The target is a SnoaL-like domain-containing protein from Nocardia, and the sequence here may be one domain of it.

Target sequence: MTEISVRSPRALVEGLFQQLPARDADAFVALLAPDAVFEIPFTIPGLPDRLEGREAIREHLAQRWSGLSGIEVHAVRPEVYETTDPELLLVENEVDMTVPGAGRARVRTSVNVVRVRDGEVVLFRDYMDTARLTRLTQ

The binder is a 64-residue helical minibinder.

Starting design: SSKYLSPEEKEEFKRVMKRVVEIAKSGDPSKKGELREILKKYPDDTSYMIYILRLIVKRILKKQ

Predicted structure:
């Protein structure tokens, strides 16, 4: 039996974050289990805070990332923390970006909880820092 | 209510965002009225796309 080496949970998560600038929702959901869950605990009022399955997640990300078309991303700098549960990782994500009307800045945009099982993401909890984004406009 | 833009709405959004970026790069304060009209066109955060557009426009208006 030929076994294909599966990336470690850390390597998978690091790769997933490094591909985010491509804004490719199909590529993102290809890394998910079919029944994966995507959570957004600090979602915008009236918008969903939980999505189940690849298609719901793909549609959400495609819409969300289309909204970022005016923002230039220069680098994504994830800091990945392993936990005592080998499936569960935490990420603090910093983005080096240029926002129209503002200069270039490095912004801590999210904390993420990611569960990986059998080489697939089964949970992606996105604590997107909407409070920080709102403050930038005040 | 609807969280996603139709294909037609997405095309209009792209045109509007492109225009916002152009205004931001120009630094032309005479274009503030156009930015305010954009906020009137999109008065609420009805989608993530609109949320981001409104954030950017408000930031440009604040800085000018």
């Amino acid at each position: 039996m030929t076994e294909i080496s599966v990336r470690s949970p850390r390597a998978l998560v690091e790769g997933l974050f490094q591909q985010l600038p491509a804004r490719d929702a199909d590529a993102f959901v290809a890394l998910l289990a079919p029944d994966a869950v995507f959570e957004i605990p600090f979602t915008i009022p009236g918008l969903p805070d939980r999505l189940e399955g690849r298609e719901a997640i793909r549609e959400h990300l495609a819409q969300r990332w289309s909204g970022l078309s005016g923002i230039e991303v220069h680098a994504v700098r994830p800091e990945v923390y392993e936990t005592t549960d080998p499936e569960l990782l935490l990420v603090e994500n910093e983005v080096d970006m240029t926002v129209p009307g503002a200069g270039r800045a490095r912004v801590r945009t999210s904390v993420n909880v990611v569960r990986v099982r059998d080489g697939e993401v089964v949970l992606f909890r996105d604590y997107m820092d909407t409070a920080r984004l709102t403050r930038l406009t005040q | 209510s609807s969280k996603y833009l139709s294909p037609e709405e997405k095309e209009e959004f792209k045109r509007v965002m492109k225009r916002v970026v152009e205004i931001a790069k120009s630094g032309d304060p005479s274009k503030k009225g156009e930015l305010r009209e954009i906020l009137k066109k999109y008065p609420d955060d009805t989608s993530y796309m609109i949320y981001i557009l409104r954030l950017i426009v408000k930031r440009i208006l604040k800085k000018q």

The site spans two target helices, around R64 and L133, and the loops around I44, G70 and P100. The binder meets it with helix 3, helix 1 and its N-terminal loop. All structures and outcomes are model predictions, and experiments might show otherwise. Substitutions are always in the binder, and each variant is compared with the parent, the best design so far.

## Variant 1

With I to E at position 52 and I to Y at position 56, predicted affinity is severely compromised. The parent's I52 rests on target L68, and its I56 on target I71 and P100. The variant cannot be placed reliably, perhaps because a charge and a bulky ring fit this nonpolar patch poorly.

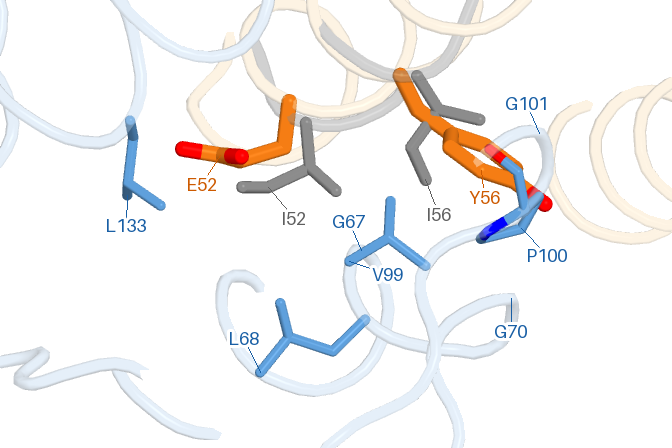
I to E at 52 and I to Y at 56, laid onto the parent's pose near target L68 and P100, with old side chains gray, new ones orange and target residues blue. Dashes in these pictures mark polar contacts in a single prediction; some don't hold up in repeat predictions, and the text doesn't count them.

## Variant 2

Benchmarked against the parent, K to R at position 10, K to D at position 14 and Y to W at position 48 together rank higher for predicted binding. Tryptophan keeps tyrosine's contacts with target I44, L47, R64 and M128, gives up T43 and H60, and adds L68, L133 and a hydrogen bond to the R64 backbone. The larger ring plausibly fills this hydrophobic pocket better. Position 10 still only grazes the target and 14 stays clear, but no substitution is isolated. This becomes the parent.

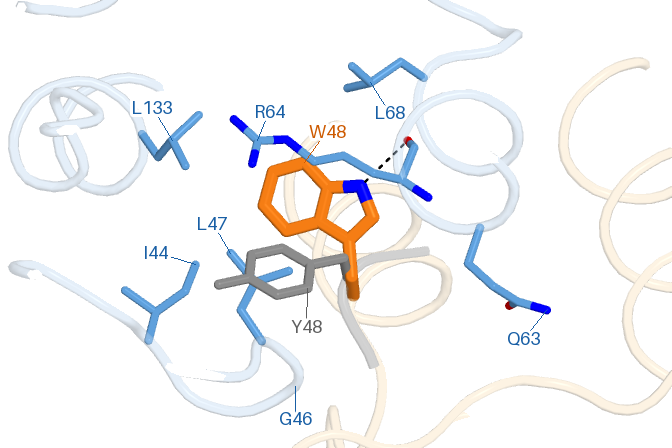
Y to W at 48, among target I44, L47, R64 and L68.

## Variant 3

Y to N at position 4 and W to E at position 48 make predicted binding much weaker. The parent's Y4 lies along target E59, H60 and Q63, while its W48 fills the pocket. No dependable pose emerges with both rings gone, and burying a carboxylate there would probably be costly.

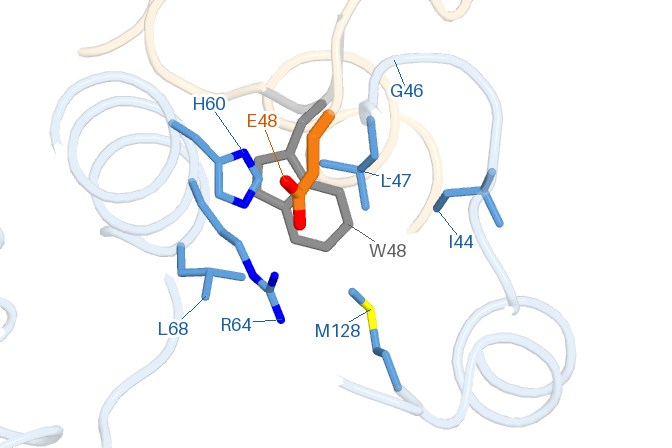
W to E at 48, laid onto the parent's pose near target I44, L47 and R64.

## Variant 4

The modelled effect of S to T at position 2, M to H at position 17 and L to W at position 55 is detrimental. Binder W55 reaches target I71 and V99, H17 trades target G70 for S69 and a bond to the G67 backbone, and T2 lets go. The pose shifts, costing binder L5 its hydrogen bond and F13 its contact. The bulk at 55 may be displacing the binder.

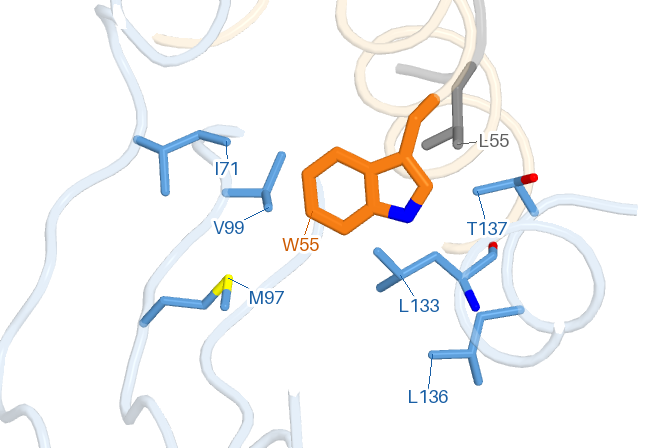
L to W at 55, near target I71, V99, L133 and T137.

## Variant 5

Within the binder, I to V at position 60 increases predicted affinity. Both side chains sit against target P100, and two contacts elsewhere lapse, so the contacts do not explain the gain. V60 is carried forward.

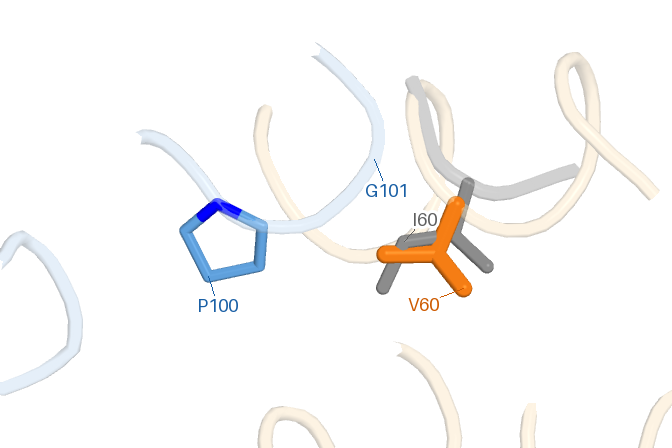
I to V at 60, beside target P100 and G101.

## Variant 6

Predicted affinity is badly compromised by K to T at position 3, W to S at position 48 and M to Y at position 49. The model finds no convincing placement. The parent's K3 is marginal and its M49 covers target Q63, S66 and G67. Serine's inability to fill the pocket at 48 is the likeliest cause.

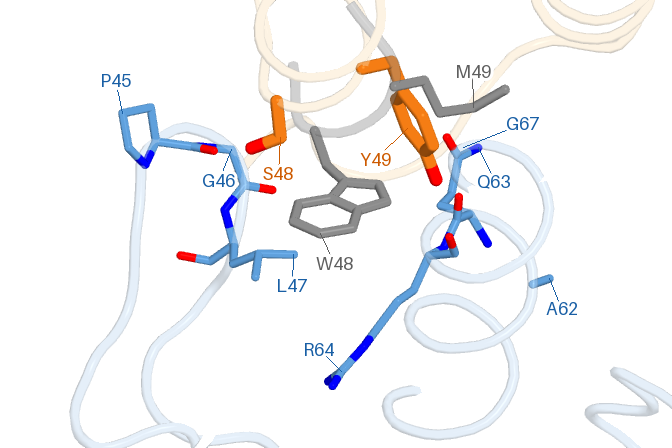
W to S at 48 and M to Y at 49, laid onto the parent's pose near target L47, Q63 and R64.

## Variant 7

A variant with K to F at position 3, M to D at position 49 and R to S at position 59 outranks the parent for predicted binding. Binder F3 settles on target G46, L47 and P48, a nonpolar surface that lysine hardly used. D49 largely withdraws, and S59 loses arginine's bond to the target G101 backbone but touches T137. Binder R10 and Y51 gain hydrogen bonds to target Q63 and the T130 backbone, respectively. The three substitutions share the credit and enter the parent.

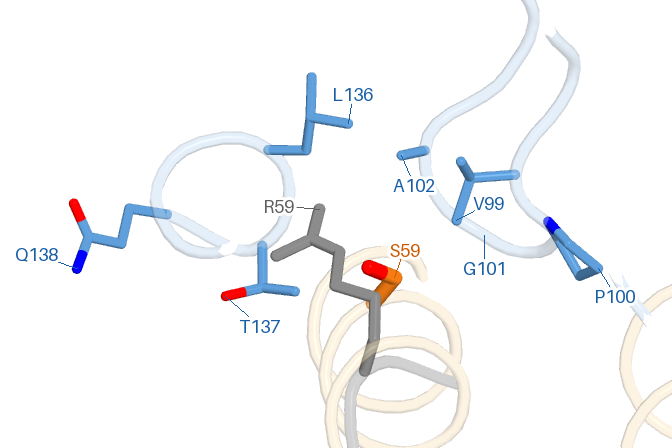
R to S at 59, near target G101, A102 and T137.

## Variant 8

W to F at position 48, L to H at position 55 and I to V at position 56 weaken predicted binding sharply. The pose is too uncertain to read. Phenylalanine cannot donate tryptophan's hydrogen bond, histidine is more polar than leucine, and valine has less reach toward target I71, so any could contribute.

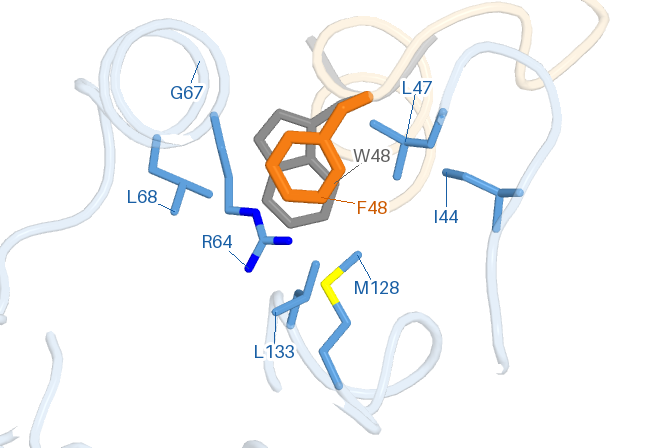
W to F at 48, near target I44, L47, R64 and L68.

## Variant 9

The computed effect of F to M at position 13, I to L at position 52 and I to F at position 56 is strongly detrimental. Binder M13 loses target G67, while L52 and F56 keep the old contacts and add target G67 and V99, respectively. The contacts hardly account for so large a drop, though this patch may prefer isoleucine's shape.

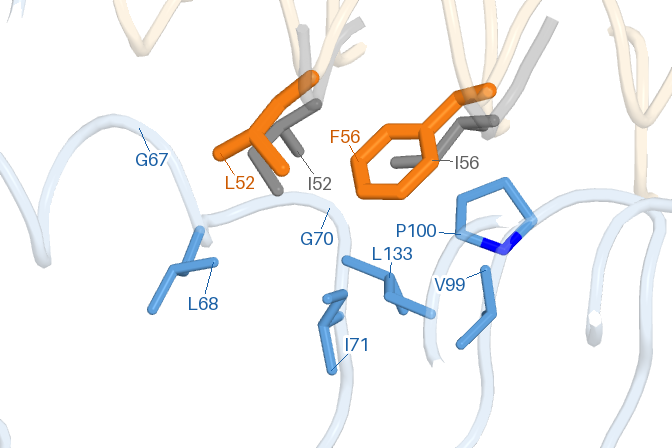
I to F at 56 and I to L at 52, near target L68, I71 and P100.

## Variant 10

Together, Y to H at position 51, L to K at position 55 and S to T at position 59 greatly decrease predicted affinity. Binder H51 keeps target I44 but loses tyrosine's hydrogen bonds to T134 and the T130 backbone. K55 bonds to the target R132 backbone, yet both it and T59 leave target T137, and binder K62 releases Q138. A looser hold along this target helix may explain the result.

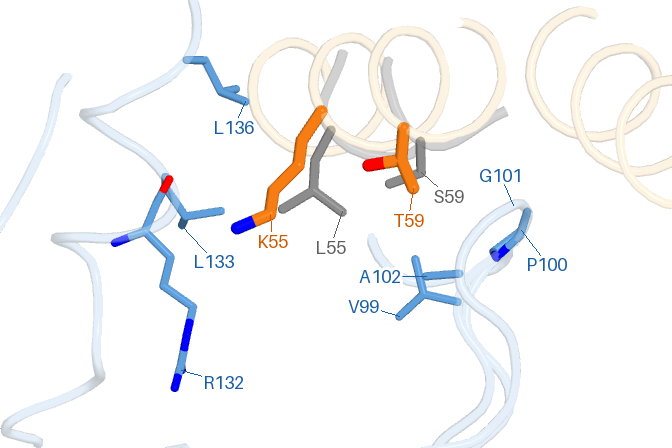
S to T at 59 and L to K at 55, near target G101, R132 and L133.

## Variant 11

With F to R at position 3, Y to R at position 4 and K to M at position 62, predicted affinity is heavily compromised. Binder R4 forms a salt bridge with target E59, but R3 abandons the G46 to P48 loop and M62 loses the bond to the Q138 backbone. Binder W48 also loses its bond to target R64. One ion pair apparently cannot repay these losses.

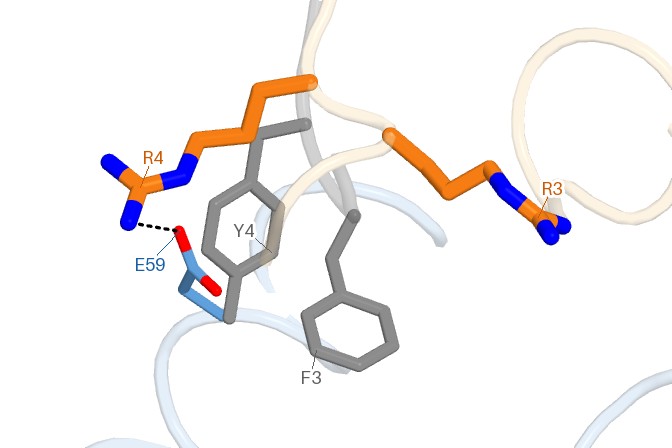
Y to R at 4 and F to R at 3, with the parent laid onto the new pose and target E59 drawn.

## Variant 12

F to Y at position 3, F to G at position 13 and L to H at position 55 together rank far below the parent for predicted binding. Binder Y3 and H55 retain the old contacts, while G13 no longer reaches target G67. Glycine may also destabilize helix 1, and histidine may suit target L133 less well than leucine.

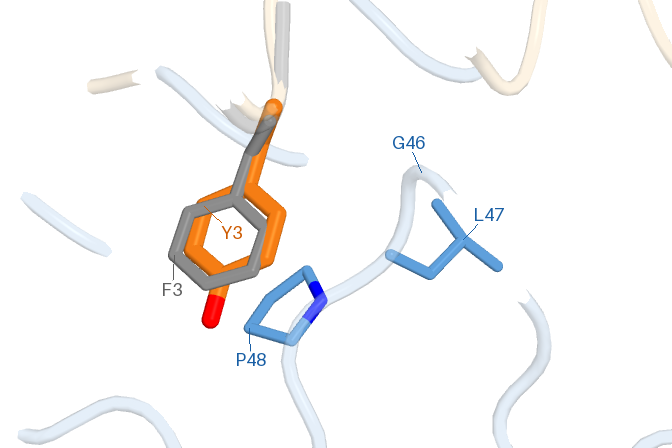
F to Y at 3, against target G46, L47 and P48.

## Variant 13

L to R at position 55 makes predicted binding weaker. Arginine keeps target T137 but trades L133 for L136, and neighboring binder Y51 loses its hold on target T130. This lone substitution suggests that a compact, nonpolar side chain fits best here.

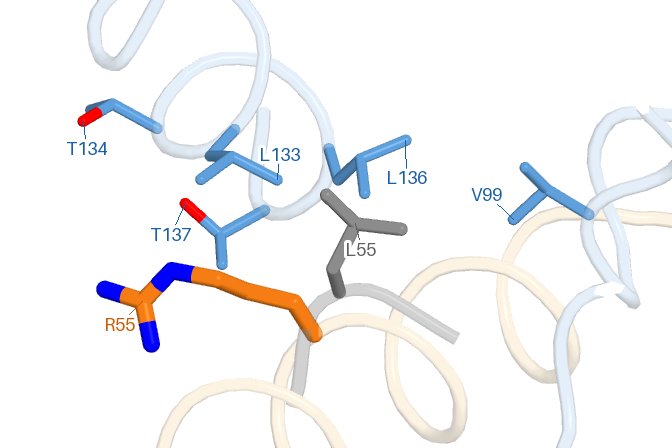
L to R at 55, near target L133, L136 and T137.

## Variant 14

The modelled effect of F to Y at position 13 and K to S at position 63 is favorable. Binder Y13 keeps the ring against target G67 and adds a hydrogen bond to its backbone, which glycine leaves accessible. S63 touches target G101 as lysine did, and binder W48 gains a backbone-to-backbone bond with target P45. The new hydroxyl at 13 is a plausible, unisolated cause. Both substitutions join the parent.

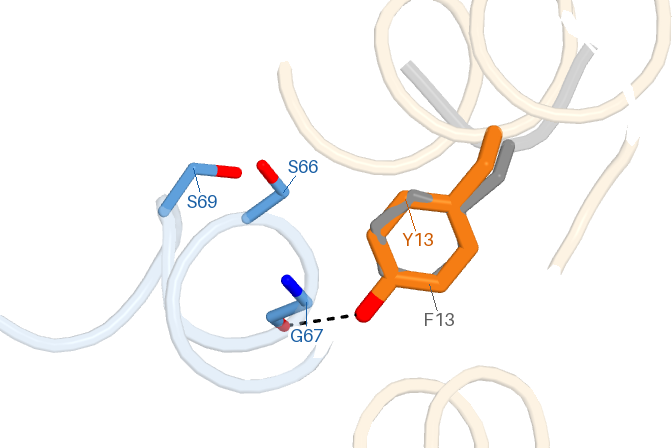
F to Y at 13, beside target S66, G67 and S69.

## Variant 15

D to S at position 45 and S to N at position 47 decrease predicted affinity. The original residues only brush the target near P45, and their replacements make no lasting contact. The pose shifts, and binder F3, Y4 and R10 each lose a partner. This binder loop may help position helix 3.

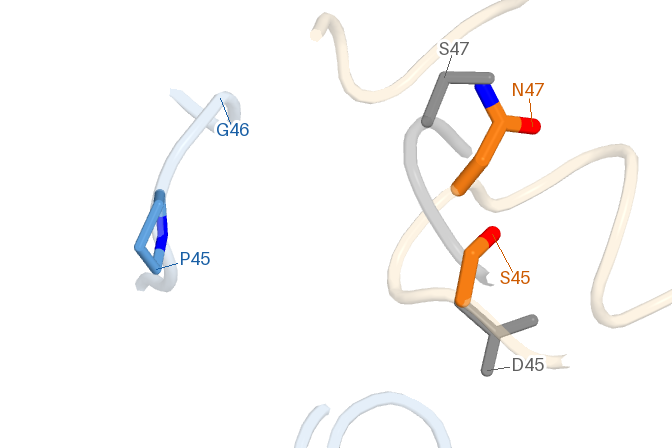
S to N at 47 and D to S at 45, near target P45 and G46.

## Variant 16

Predicted affinity falls steeply with L to E at position 5, D to R at position 49 and L to N at position 55. Binder E5 stays peripheral and R49 spreads over target Q63, S66 and G67, but N55 loses T137 and F3 slips off G46 and L47. Asparagine is probably too short and polar to replace leucine.

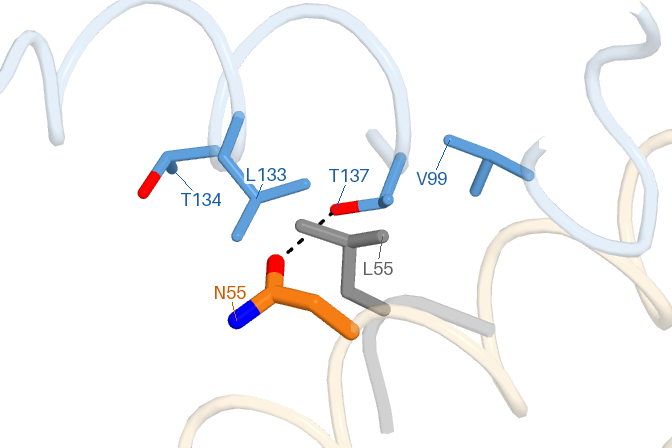
L to N at 55, near target L133 and T137.

## Variant 17

Against the parent, Y to W at position 51, L to Q at position 55 and K to R at position 62 rank lower for predicted binding. Binder W51 picks up target L133 but forfeits both of tyrosine's hydrogen bonds, and Q55 loses L133. R62 adds a bond to the target L136 backbone, which seemingly does not compensate.

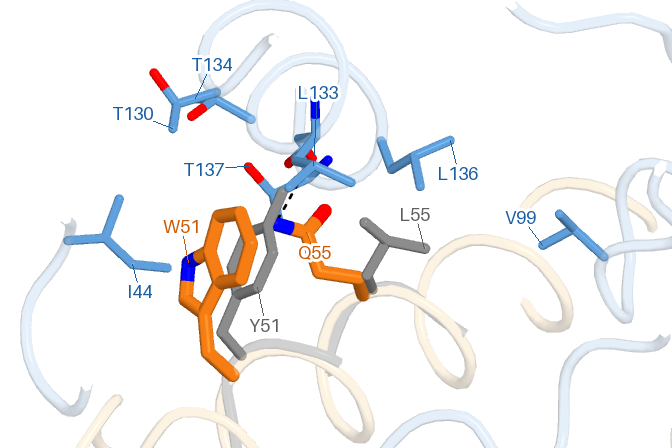
Y to W at 51 and L to Q at 55, near target I44, T130 and L133.

## Variant 18

W to L at position 48 and K to Q at position 62 make predicted binding far weaker. Binder L48 touches only target L47 and R64, losing I44, L68 and both hydrogen bonds, while Q62 loses the bond to target Q138. Hydrophobicity alone seems insufficient at 48.

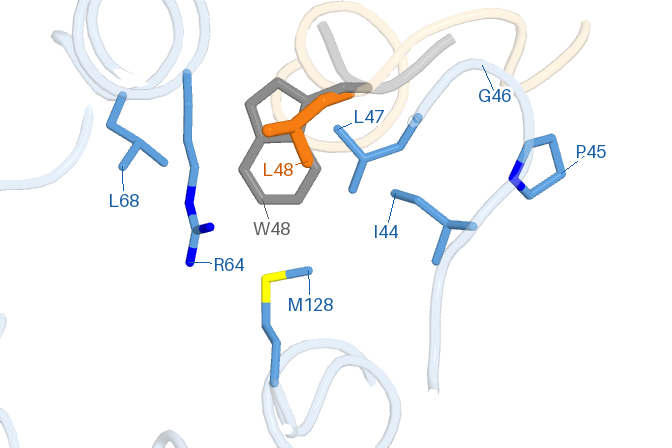
W to L at 48, among target I44, L47, R64 and L68.

## The resulting design

The best design is variant 14, which also carries the substitutions of variants 2, 5 and 7. Its predicted binding is far better than that of the starting design, and its interface is modelled with confidence.

Final design: SSFYLSPEEREEYDRVMKRVVEIAKSGDPSKKGELREILKKYPDDTSWDIYILRLIVKSVLKSQ

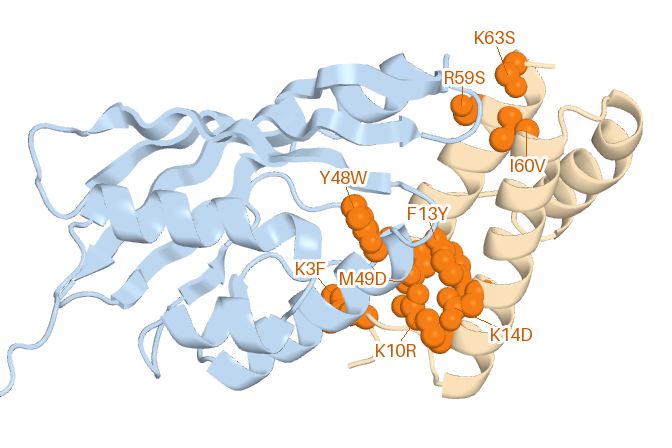
The whole final complex, with the target pale blue, the binder pale orange and side chains that differ from the start as orange spheres.

## What the target wants

The predictions favor a hydrophobic core on helix 3. Binder position 48 wants a large, hydrogen-bonding ring, preferably tryptophan, among target I44, L47, R64 and L68. Y51 supplies hydrogen bonds to target T130 and T134, L55 covers L133 and T137, and isoleucines at 52 and 56 meet L68, I71 and P100.

Around that core, the models favor rings at binder positions 3 and 4, tyrosine at 13 against target G67, and lysine at 62 bonding to the Q138 backbone. Valine at 60 and serines at 59 and 63 face the target's P100 loop.

The predictions argue against smaller side chains at 48, polar or bulky ones at 55, and disturbing the binder loop at 45 and 47. Only valine at 60 and arginine at 55 are tested alone, so the other preferences are inferred from combined substitutions.